Designing a nanobody against a Vibrionales GNAT family N-acetyltransferase

The target is a GNAT family N-acetyltransferase from Vibrionales.

Target sequence: MLKIKIDLHKEEISWVTEIRQLNSDILHRHILPKLQHHSYLIDFEFNERESIGTIVSGNGNTLGHFTLL

Starting nanobody, numbered sequentially along the chain: EVQLVESGGGVVQPGGSLRLSCAASGFTVSSAYMYWYRQAAGIERELIASIDISGRTKYVDSVKGRFTISRDNSENTMYLQMNSLRAEDTGLYYCTASVELPGSTEEEYRTYWGQGTLVTVSS

A model of the two together, with the target as the first chain:
Amino acid sequence: MLKIKIDLHKEEISWVTEIRQLNSDILHRHILPKLQHHSYLIDFEFNERESIGTIVSGNGNTLGHFTLL
Amino acid sequence: EVQLVESGGGVVQPGGSLRLSCAASGFTVSSAYMYWYRQAAGIERELIASIDISGRTKYVDSVKGRFTISRDNSENTMYLQMNSLRAEDTGLYYCTASVELPGSTEEEYRTYWGQGTLVTVSS
Repeated sequence: MLKIKIDLHKEEISWVTEIRQLNSDILHRHILPKLQHHSYLIDFEFNERESIGTIVSGNGNTLGHFTLL
Repeated sequence: EVQLVESGGGVVQPGGSLRLSCAASGFTVSSAYMYWYRQAAGIERELIASIDISGRTKYVDSVKGRFTISRDNSENTMYLQMNSLRAEDTGLYYCTASVELPGSTEEEYRTYWGQGTLVTVSS
């Protein structure tokens, strides 16, 4: 199990959750219900060296970030 | 009431140094997840550094080795020491804190933002 902290910028919330693996489907399930603006075009960028990920919209806007704990 | 106030921004030449401060009130800096973001003109704010409640730090590659995040519990202040500054470091720098929600028994947090302090790196 991996422990991650997810931060949403506009919503001004964050939470810690456990996931079996770091992949788009799992991240979608945790993040989509918390977005105030319902966009189905979100994607994720993750840098293993940094242990930091970015949540991006289809327009290229940054929605938030997540970090491995 | 939670407040974050950044200071220390200014104009500096490439290769120079600045130290940014984030003075906190309404919570103890050692009990929160805290971050530095930067926002260049016309671009979204980007996470650049973090410090967690145990004091572990993380940096994005573009600043690693040049920037150092730290905090001083006696001043209730977080810092960002910026060395070897480059033109691409120009931007508005924000501090943020994830503070645990009152009465929560889960790891859920309210995120607070400062107003930002401007850093301009130009020759």

All structures and binding outcomes here are computed predictions, and none comes from an experiment.

1. Q: What is the net effect on binding when the starting nanobody takes Tyr33→Phe in CDR1 and Lys58→Ile in CDR2?

A: Essentially none is predicted, so the starting design remains the current lead. Phe33 rests against target Lys5 as tyrosine does, so that contact needs no hydroxyl. Ile58 keeps contact with target Ile52 but gives up Ser51 and a hydrogen bond to the Leu68 backbone.

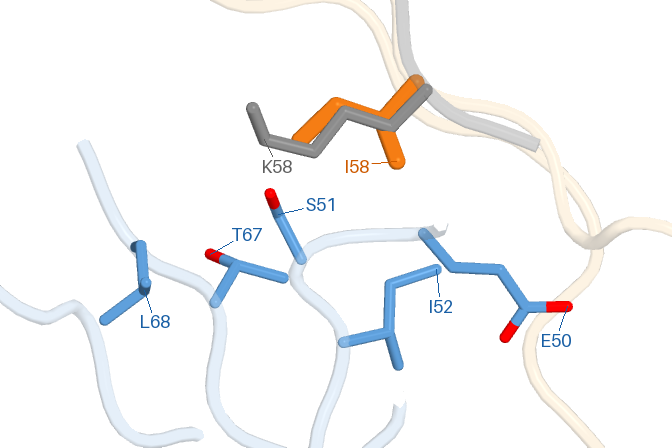
Lys58→Ile near target Ser51, Ile52 and Leu68, with the old side chain gray, the new one orange and target residues blue. Throughout, dashed lines are the polar contacts of just the one model drawn; the discussion ignores those that don't recur across predictions.

2. Q: What is the expected binding outcome of Lys58→Ile with Ser98→Trp in CDR3?

A: Probably much diminished binding, with no reliable pose. In the current lead, the small Ser98 hydrogen-bonds to target Lys5, Asp7 and Ser14. Since candidate 1 tolerates Ile58, the likelier cause is a bulky indole crowding this polar site.

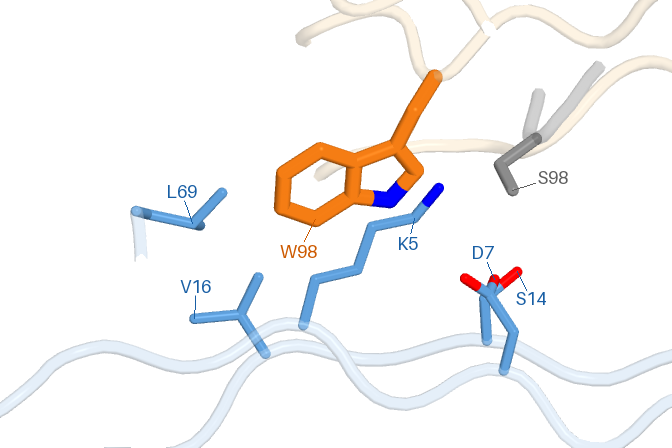
Ser98→Trp beside target Lys5, Asp7 and Ser14.

3. Q: Does combining Tyr35→Arg in CDR1 with Thr111→Trp in CDR3 enhance binding?

A: No, predicted binding falls sharply, and the complex cannot be modelled with confidence. Tyr35 ordinarily hydrogen-bonds to target Lys5 and Asp7 and lies against His65, while binder Thr111 pairs backbones with target Glu12. A positive charge near target Lys5, or bulk near Glu12, could upset this arrangement.

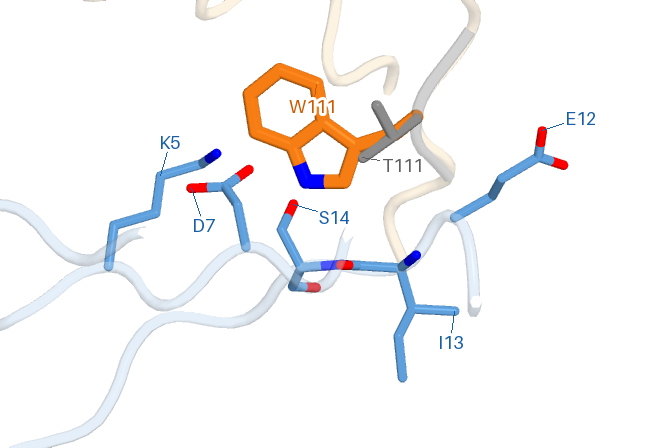
Thr111→Trp laid onto the earlier design's pose, near target Asp7, Glu12 and Ile13.

4. Q: Claim: Tyr109→Val with Arg110→Leu, both in CDR3, makes a better binder than the current lead. Agree or disagree?

A: Disagree; it is predicted to bind far worse, and its placement is uncertain. Leucine cannot reproduce the salt bridge from Arg110 to target Glu12, and valine probably covers less of target Lys5 and Ser14 than the Tyr109 ring does.

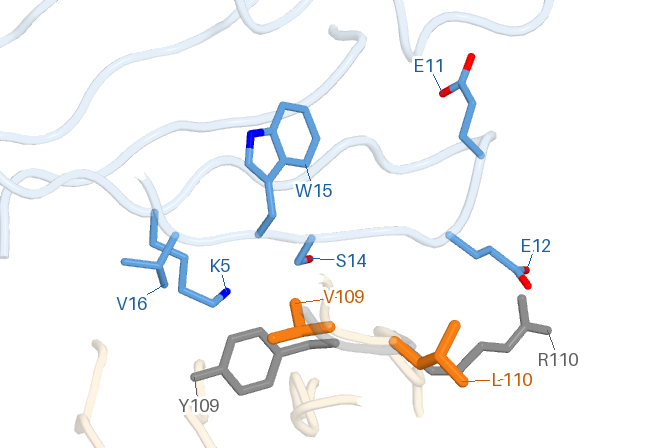
Tyr109→Val and Arg110→Leu beside target Lys5, Glu12 and Ser14.

5. Q: What consequence do Ser98→Asp and Tyr109→Leu have for binding?

A: Modelled binding becomes much weaker, and no dependable pose emerges. Both original residues contact target Lys5 and Ser14, so one patch gains a charge and loses an aromatic ring at once. This candidate cannot separate the two effects.

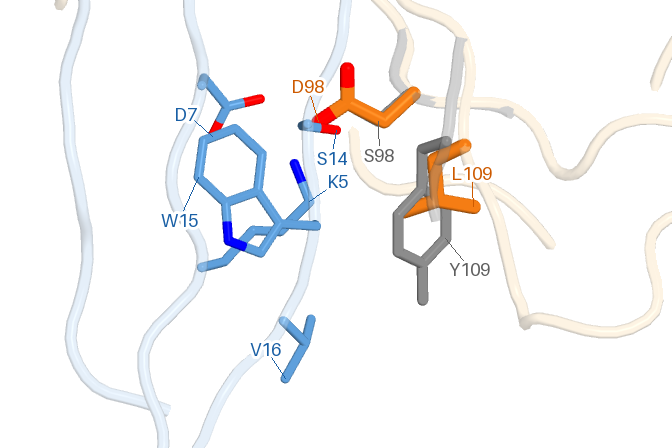
Tyr109→Leu and Ser98→Asp laid onto the earlier design's pose, near target Lys5, Asp7 and Ser14.

6. Q: Which direction does affinity move with Lys58→Ser and Thr111→His?

A: Downward, by prediction. The short Ser58 only grazes target Glu50, losing lysine's contacts with Ser51, Ile52 and the Leu68 backbone. His111 keeps the backbone bond to target Glu12 and adds contact with Asp7, so the visible losses lie at binder position 58.

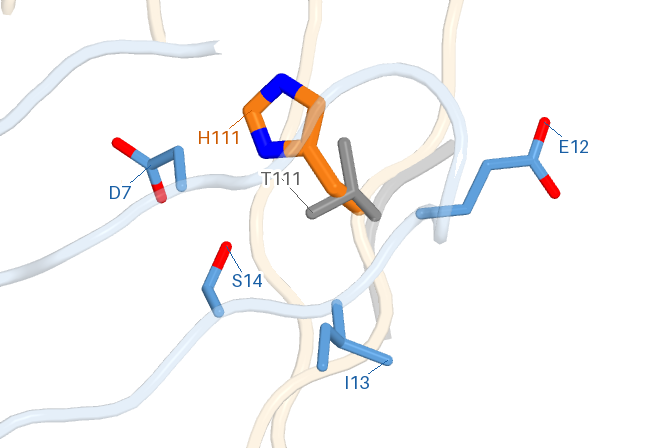
Thr111→His near target Asp7 and Glu12.

7. Q: What is the net effect of giving the current lead Tyr33→Asp and Lys58→Ile?

A: A large net loss in predicted binding, without a trustworthy pose. This differs from candidate 1 only in having aspartate for phenylalanine at position 33. Packing a ring against target Lys5 therefore seems more useful here than offering it an opposite charge.

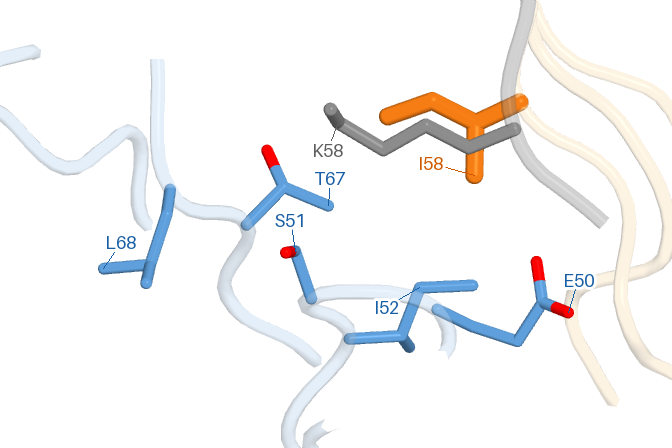
Lys58→Ile beside target Ser51, Ile52 and Leu68.

8. Q: What binding outcome is expected from Glu107→Ile and Thr111→Tyr, both in CDR3?

A: Probably diminished binding. Ile107 loses glutamate's salt bridge to target Lys3 and its backbone bond to Val16. Tyr111 retains target Glu12 and also reaches Asp7 and Ile13. Elsewhere, binder Tyr35 loses its hydrogen bond to target Lys5, and binder Glu44 parts from target Thr62.

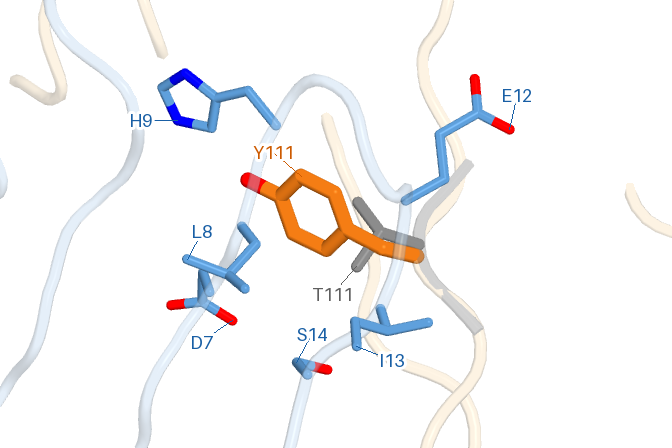
Thr111→Tyr near target Asp7, Glu12 and Ile13.

9. Q: Does Tyr33→Phe with Glu108→Leu in CDR3 enhance binding?

A: Yes, predicted binding improves, and this becomes the current lead. Phe33 keeps target Lys5 and adds Leu69, a suitable partner for a nonpolar ring. Leu108, like glutamate before it, only brushes target Ser14, Trp15 and Lys34. Candidate 1 also carries Phe33 without a gain, so the credit stays with the pair.

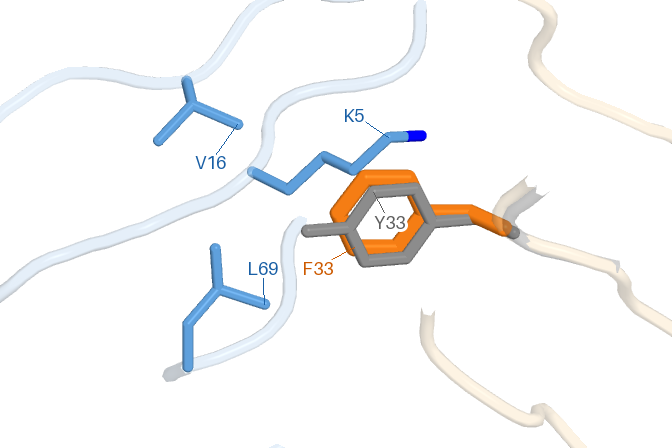
Tyr33→Phe beside target Lys5, Val16 and Leu69.

10. Q: Claim: Asp52→Glu in CDR2 with Leu101→Ile in CDR3 improves on the current lead. Agree or disagree?

A: Agree, it is predicted to bind better, and both substitutions carry forward. Glu52, one methylene longer, reaches target Leu69, whereas aspartate makes no lasting contact. Neither residue at 101 steadily engages the target, and binder Tyr109 slips off target Lys5. The added reach is a plausible cause, though it is not tested alone.

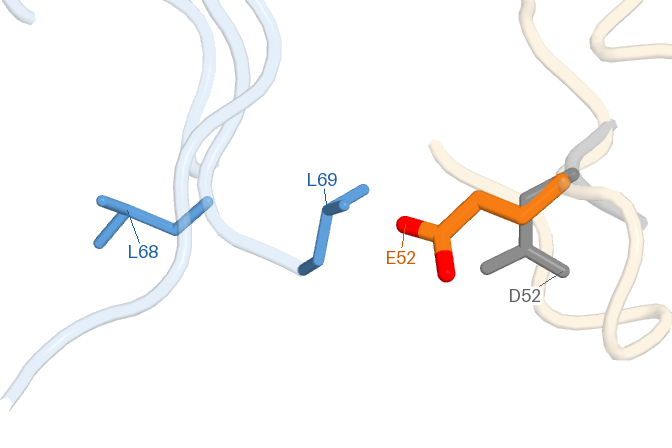
Asp52→Glu near target Leu68 and Leu69.

11. Q: What consequence do Phe33→Ile and Leu108→Gly have for binding?

A: Computed binding becomes far weaker, and the pose is unresolved. Isoleucine may not span target Lys5 and Leu69 as the ring does. Leu108 has only glancing contact with the target, but glycine could loosen CDR3 between two residues that pair with the target's backbone.

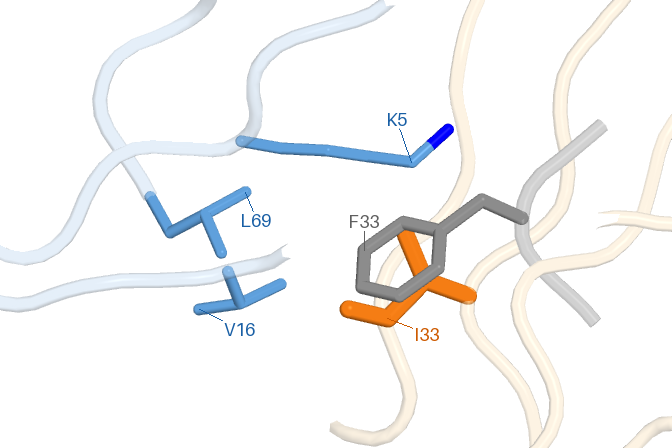
Phe33→Ile beside target Lys5, Val16 and Leu69.

12. Q: Which way does affinity move with Tyr109→Ala and Arg110→Leu?

A: Steeply downward in the prediction. Ala109 keeps the backbone bond to target Ser14 but no longer packs against it. Arg110 only skims target Glu12 in this lead, and leucine is similarly peripheral. Binder Lys64 gains a salt bridge to target Glu50, but binder Leu47, Lys58 and Val60 each lose a contact, suggesting a wider shift in fit.

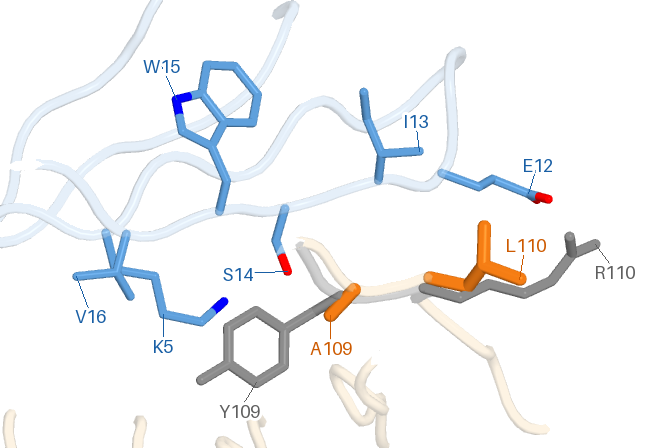
Tyr109→Ala and Arg110→Leu near target Glu12, Ile13 and Ser14.

13. Q: What is the net effect of Arg56→Lys in CDR2 together with Thr111→Arg?

A: A net loss in predicted binding. Arg111 keeps the backbone bond and adds salt bridges to target Asp7 and Glu12, plus packing on Ile13 and Ser14. Binder position 56 remains at the fringe, near target Leu69. The contacts do not explain the loss.

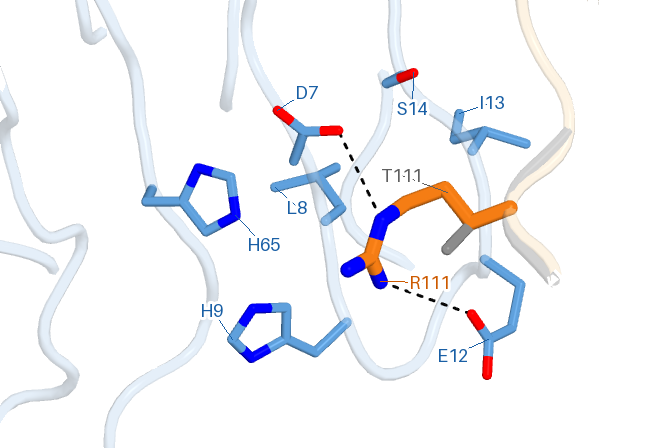
Thr111→Arg among target Asp7, Glu12, Ile13 and Ser14.

14. Q: What is the expected binding outcome of Glu52→Lys and Arg56→Asp?

A: Probably greatly diminished binding. Lys52 still meets target Leu69, but Asp56 loses arginine's faint contact with that end of the target. Binder Glu44 also loses a hydrogen bond to target Thr62, and binder Lys58 leaves target Ile52. The two charge reversals may disturb how CDR2 sits.

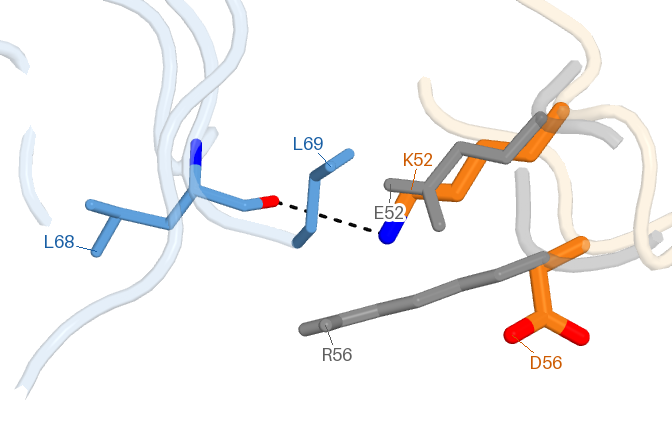
Glu52→Lys and Arg56→Asp near target Leu68 and Leu69.

15. Q: Does Arg110→Ser with Thr111→Arg enhance binding?

A: No, it greatly reduces predicted binding. Arg111 again forms salt bridges to target Asp7 and Glu12, and Ser110, like arginine, hardly meets target Glu12. The larger drop than in candidate 13 suggests that binder Arg110 contributes more than its contacts reveal.

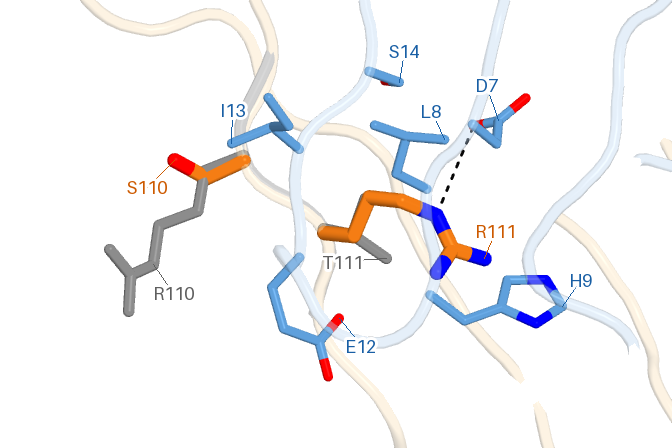
Thr111→Arg and Arg110→Ser beside target Asp7, Glu12 and Ser14.

16. Q: Claim: Ser98→Asp with Leu108→Trp binds better than the current lead. Agree or disagree?

A: Disagree; predicted binding is about equal, and the lead stands. Asp98 forms a salt bridge to target Lys5 and keeps the Ser14 hydrogen bond, but sits near the like-charged Asp7. Trp108 settles against target Ile13, Trp15 and Lys34. Losses elsewhere, including the bond from binder Tyr35 to target Asp7, may offset these gains.

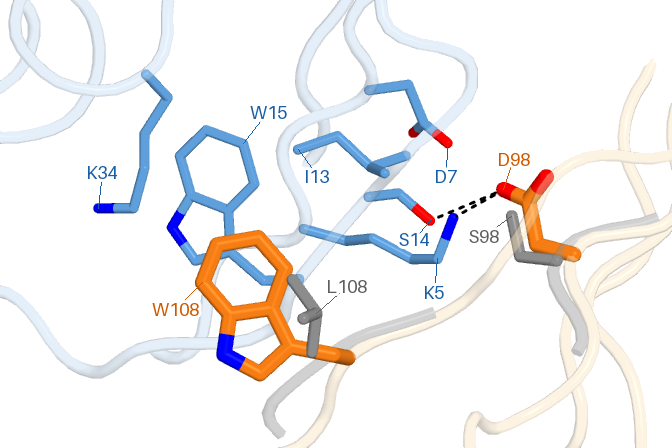
Ser98→Asp and Leu108→Trp with target Lys5, Asp7, Trp15 and Lys34.

17. Q: What consequence do Lys58→His and Thr111→His have for binding?

A: Predicted binding becomes much weaker. His58 stays on target Ile52 but loses Ser51, and hydrogen-bonds to the backbone of Glu50 instead of Leu68. His111 preserves threonine's contacts with target Glu12. These modest changes do not clearly account for so large a drop.

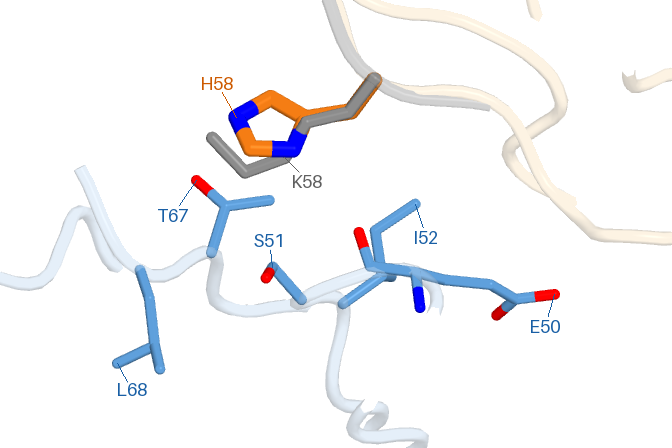
Lys58→His near target Glu50, Ile52 and Leu68.

18. Q: Which direction does affinity move with Thr28→Ala in CDR1 and Ser98→Asp?

A: Upward, by prediction, making this the current lead. Asp98 again forms a salt bridge to target Lys5 and keeps its bond to Ser14, although target Asp7 is close and loses its bond to binder Tyr35. Position 28 has no steady target contact before or after. The salt bridge may help, but candidate 16 has it without a gain, so the accompanying substitution matters.

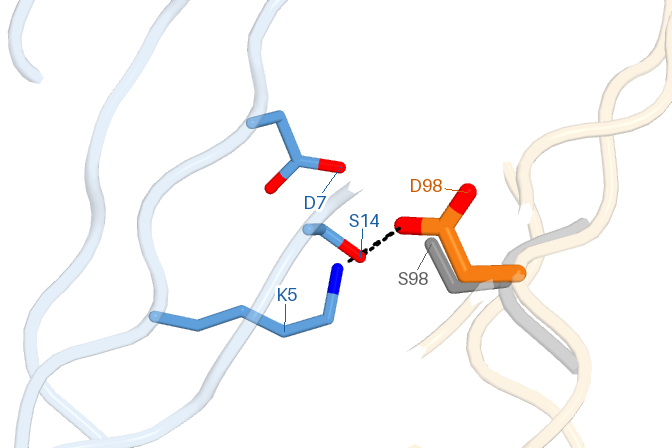
Ser98→Asp beside target Lys5, Asp7 and Ser14.

19. Q: What is the net effect of giving the current lead Tyr35→Asp and Glu107→Asp?

A: A large net loss in computed binding, with no convincing pose. Asp35 removes the side chain linking target Lys5 and His65, and probably adds repulsion near target Asp7 and binder Asp98. The shorter Asp107 might also pack less well against target Val16.

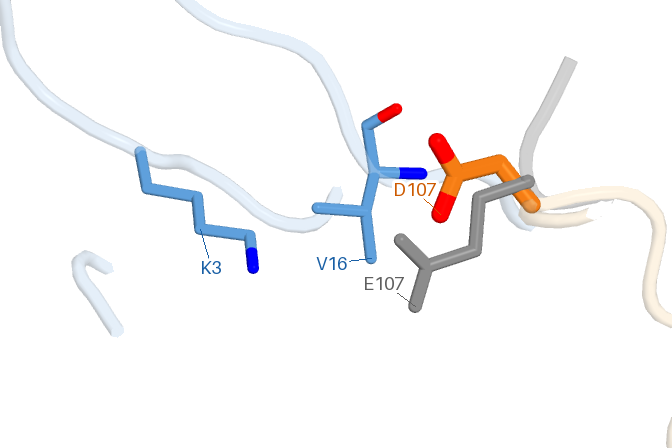
Glu107→Asp laid onto the earlier design's pose, near target Lys3 and Val16.

The best design overall is candidate 18, predicted to bind far better than the start and modelled with a confident interface. It carries Thr28→Ala, Tyr33→Phe, Asp52→Glu, Ser98→Asp, Leu101→Ile and Glu108→Leu.

Final sequence: EVQLVESGGGVVQPGGSLRLSCAASGFAVSSAFMYWYRQAAGIERELIASIEISGRTKYVDSVKGRFTISRDNSENTMYLQMNSLRAEDTGLYYCTADVEIPGSTEELYRTYWGQGTLVTVSS

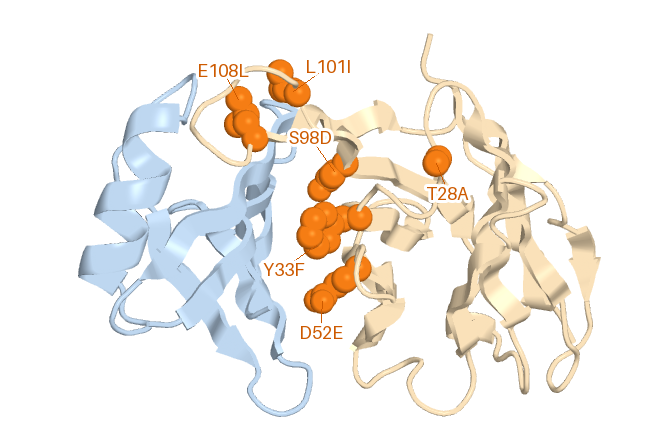
The whole final complex, with the target pale blue, the binder pale orange and side chains that differ from the start as orange spheres.

The predictions favor a binder whose CDR3 runs along a target strand, with Glu107, Tyr109 and Thr111 bonding to the backbones of target Val16, Ser14 and Glu12, respectively. They favor keeping glutamate at 107, the ring at 109, arginine at 110 and a compact threonine at 111. Around target Lys5, they favor an aromatic residue at binder position 33, tyrosine at 35 and a small polar or acidic residue at 98.

Beyond that patch, the favored design reaches target Leu69 with Phe33 and Glu52, and spans target Ser51, Ile52 and Leu68 with Lys58. Its framework also contributes, though it is never varied: Tyr37 hydrogen-bonds to target His9 and His65, and binder Leu47 covers target Ile52 and His65.

Because substitutions come in pairs, most individual blame is inferred. With that caution, the predictions argue against removing the rings at binder positions 33, 35 or 109, adding bulk at 98 or 111, placing glycine at 108, or reversing the charges at 52 and 56 together. Every candidate with a larger residue at 111 is predicted to bind worse, even when it gains salt bridges.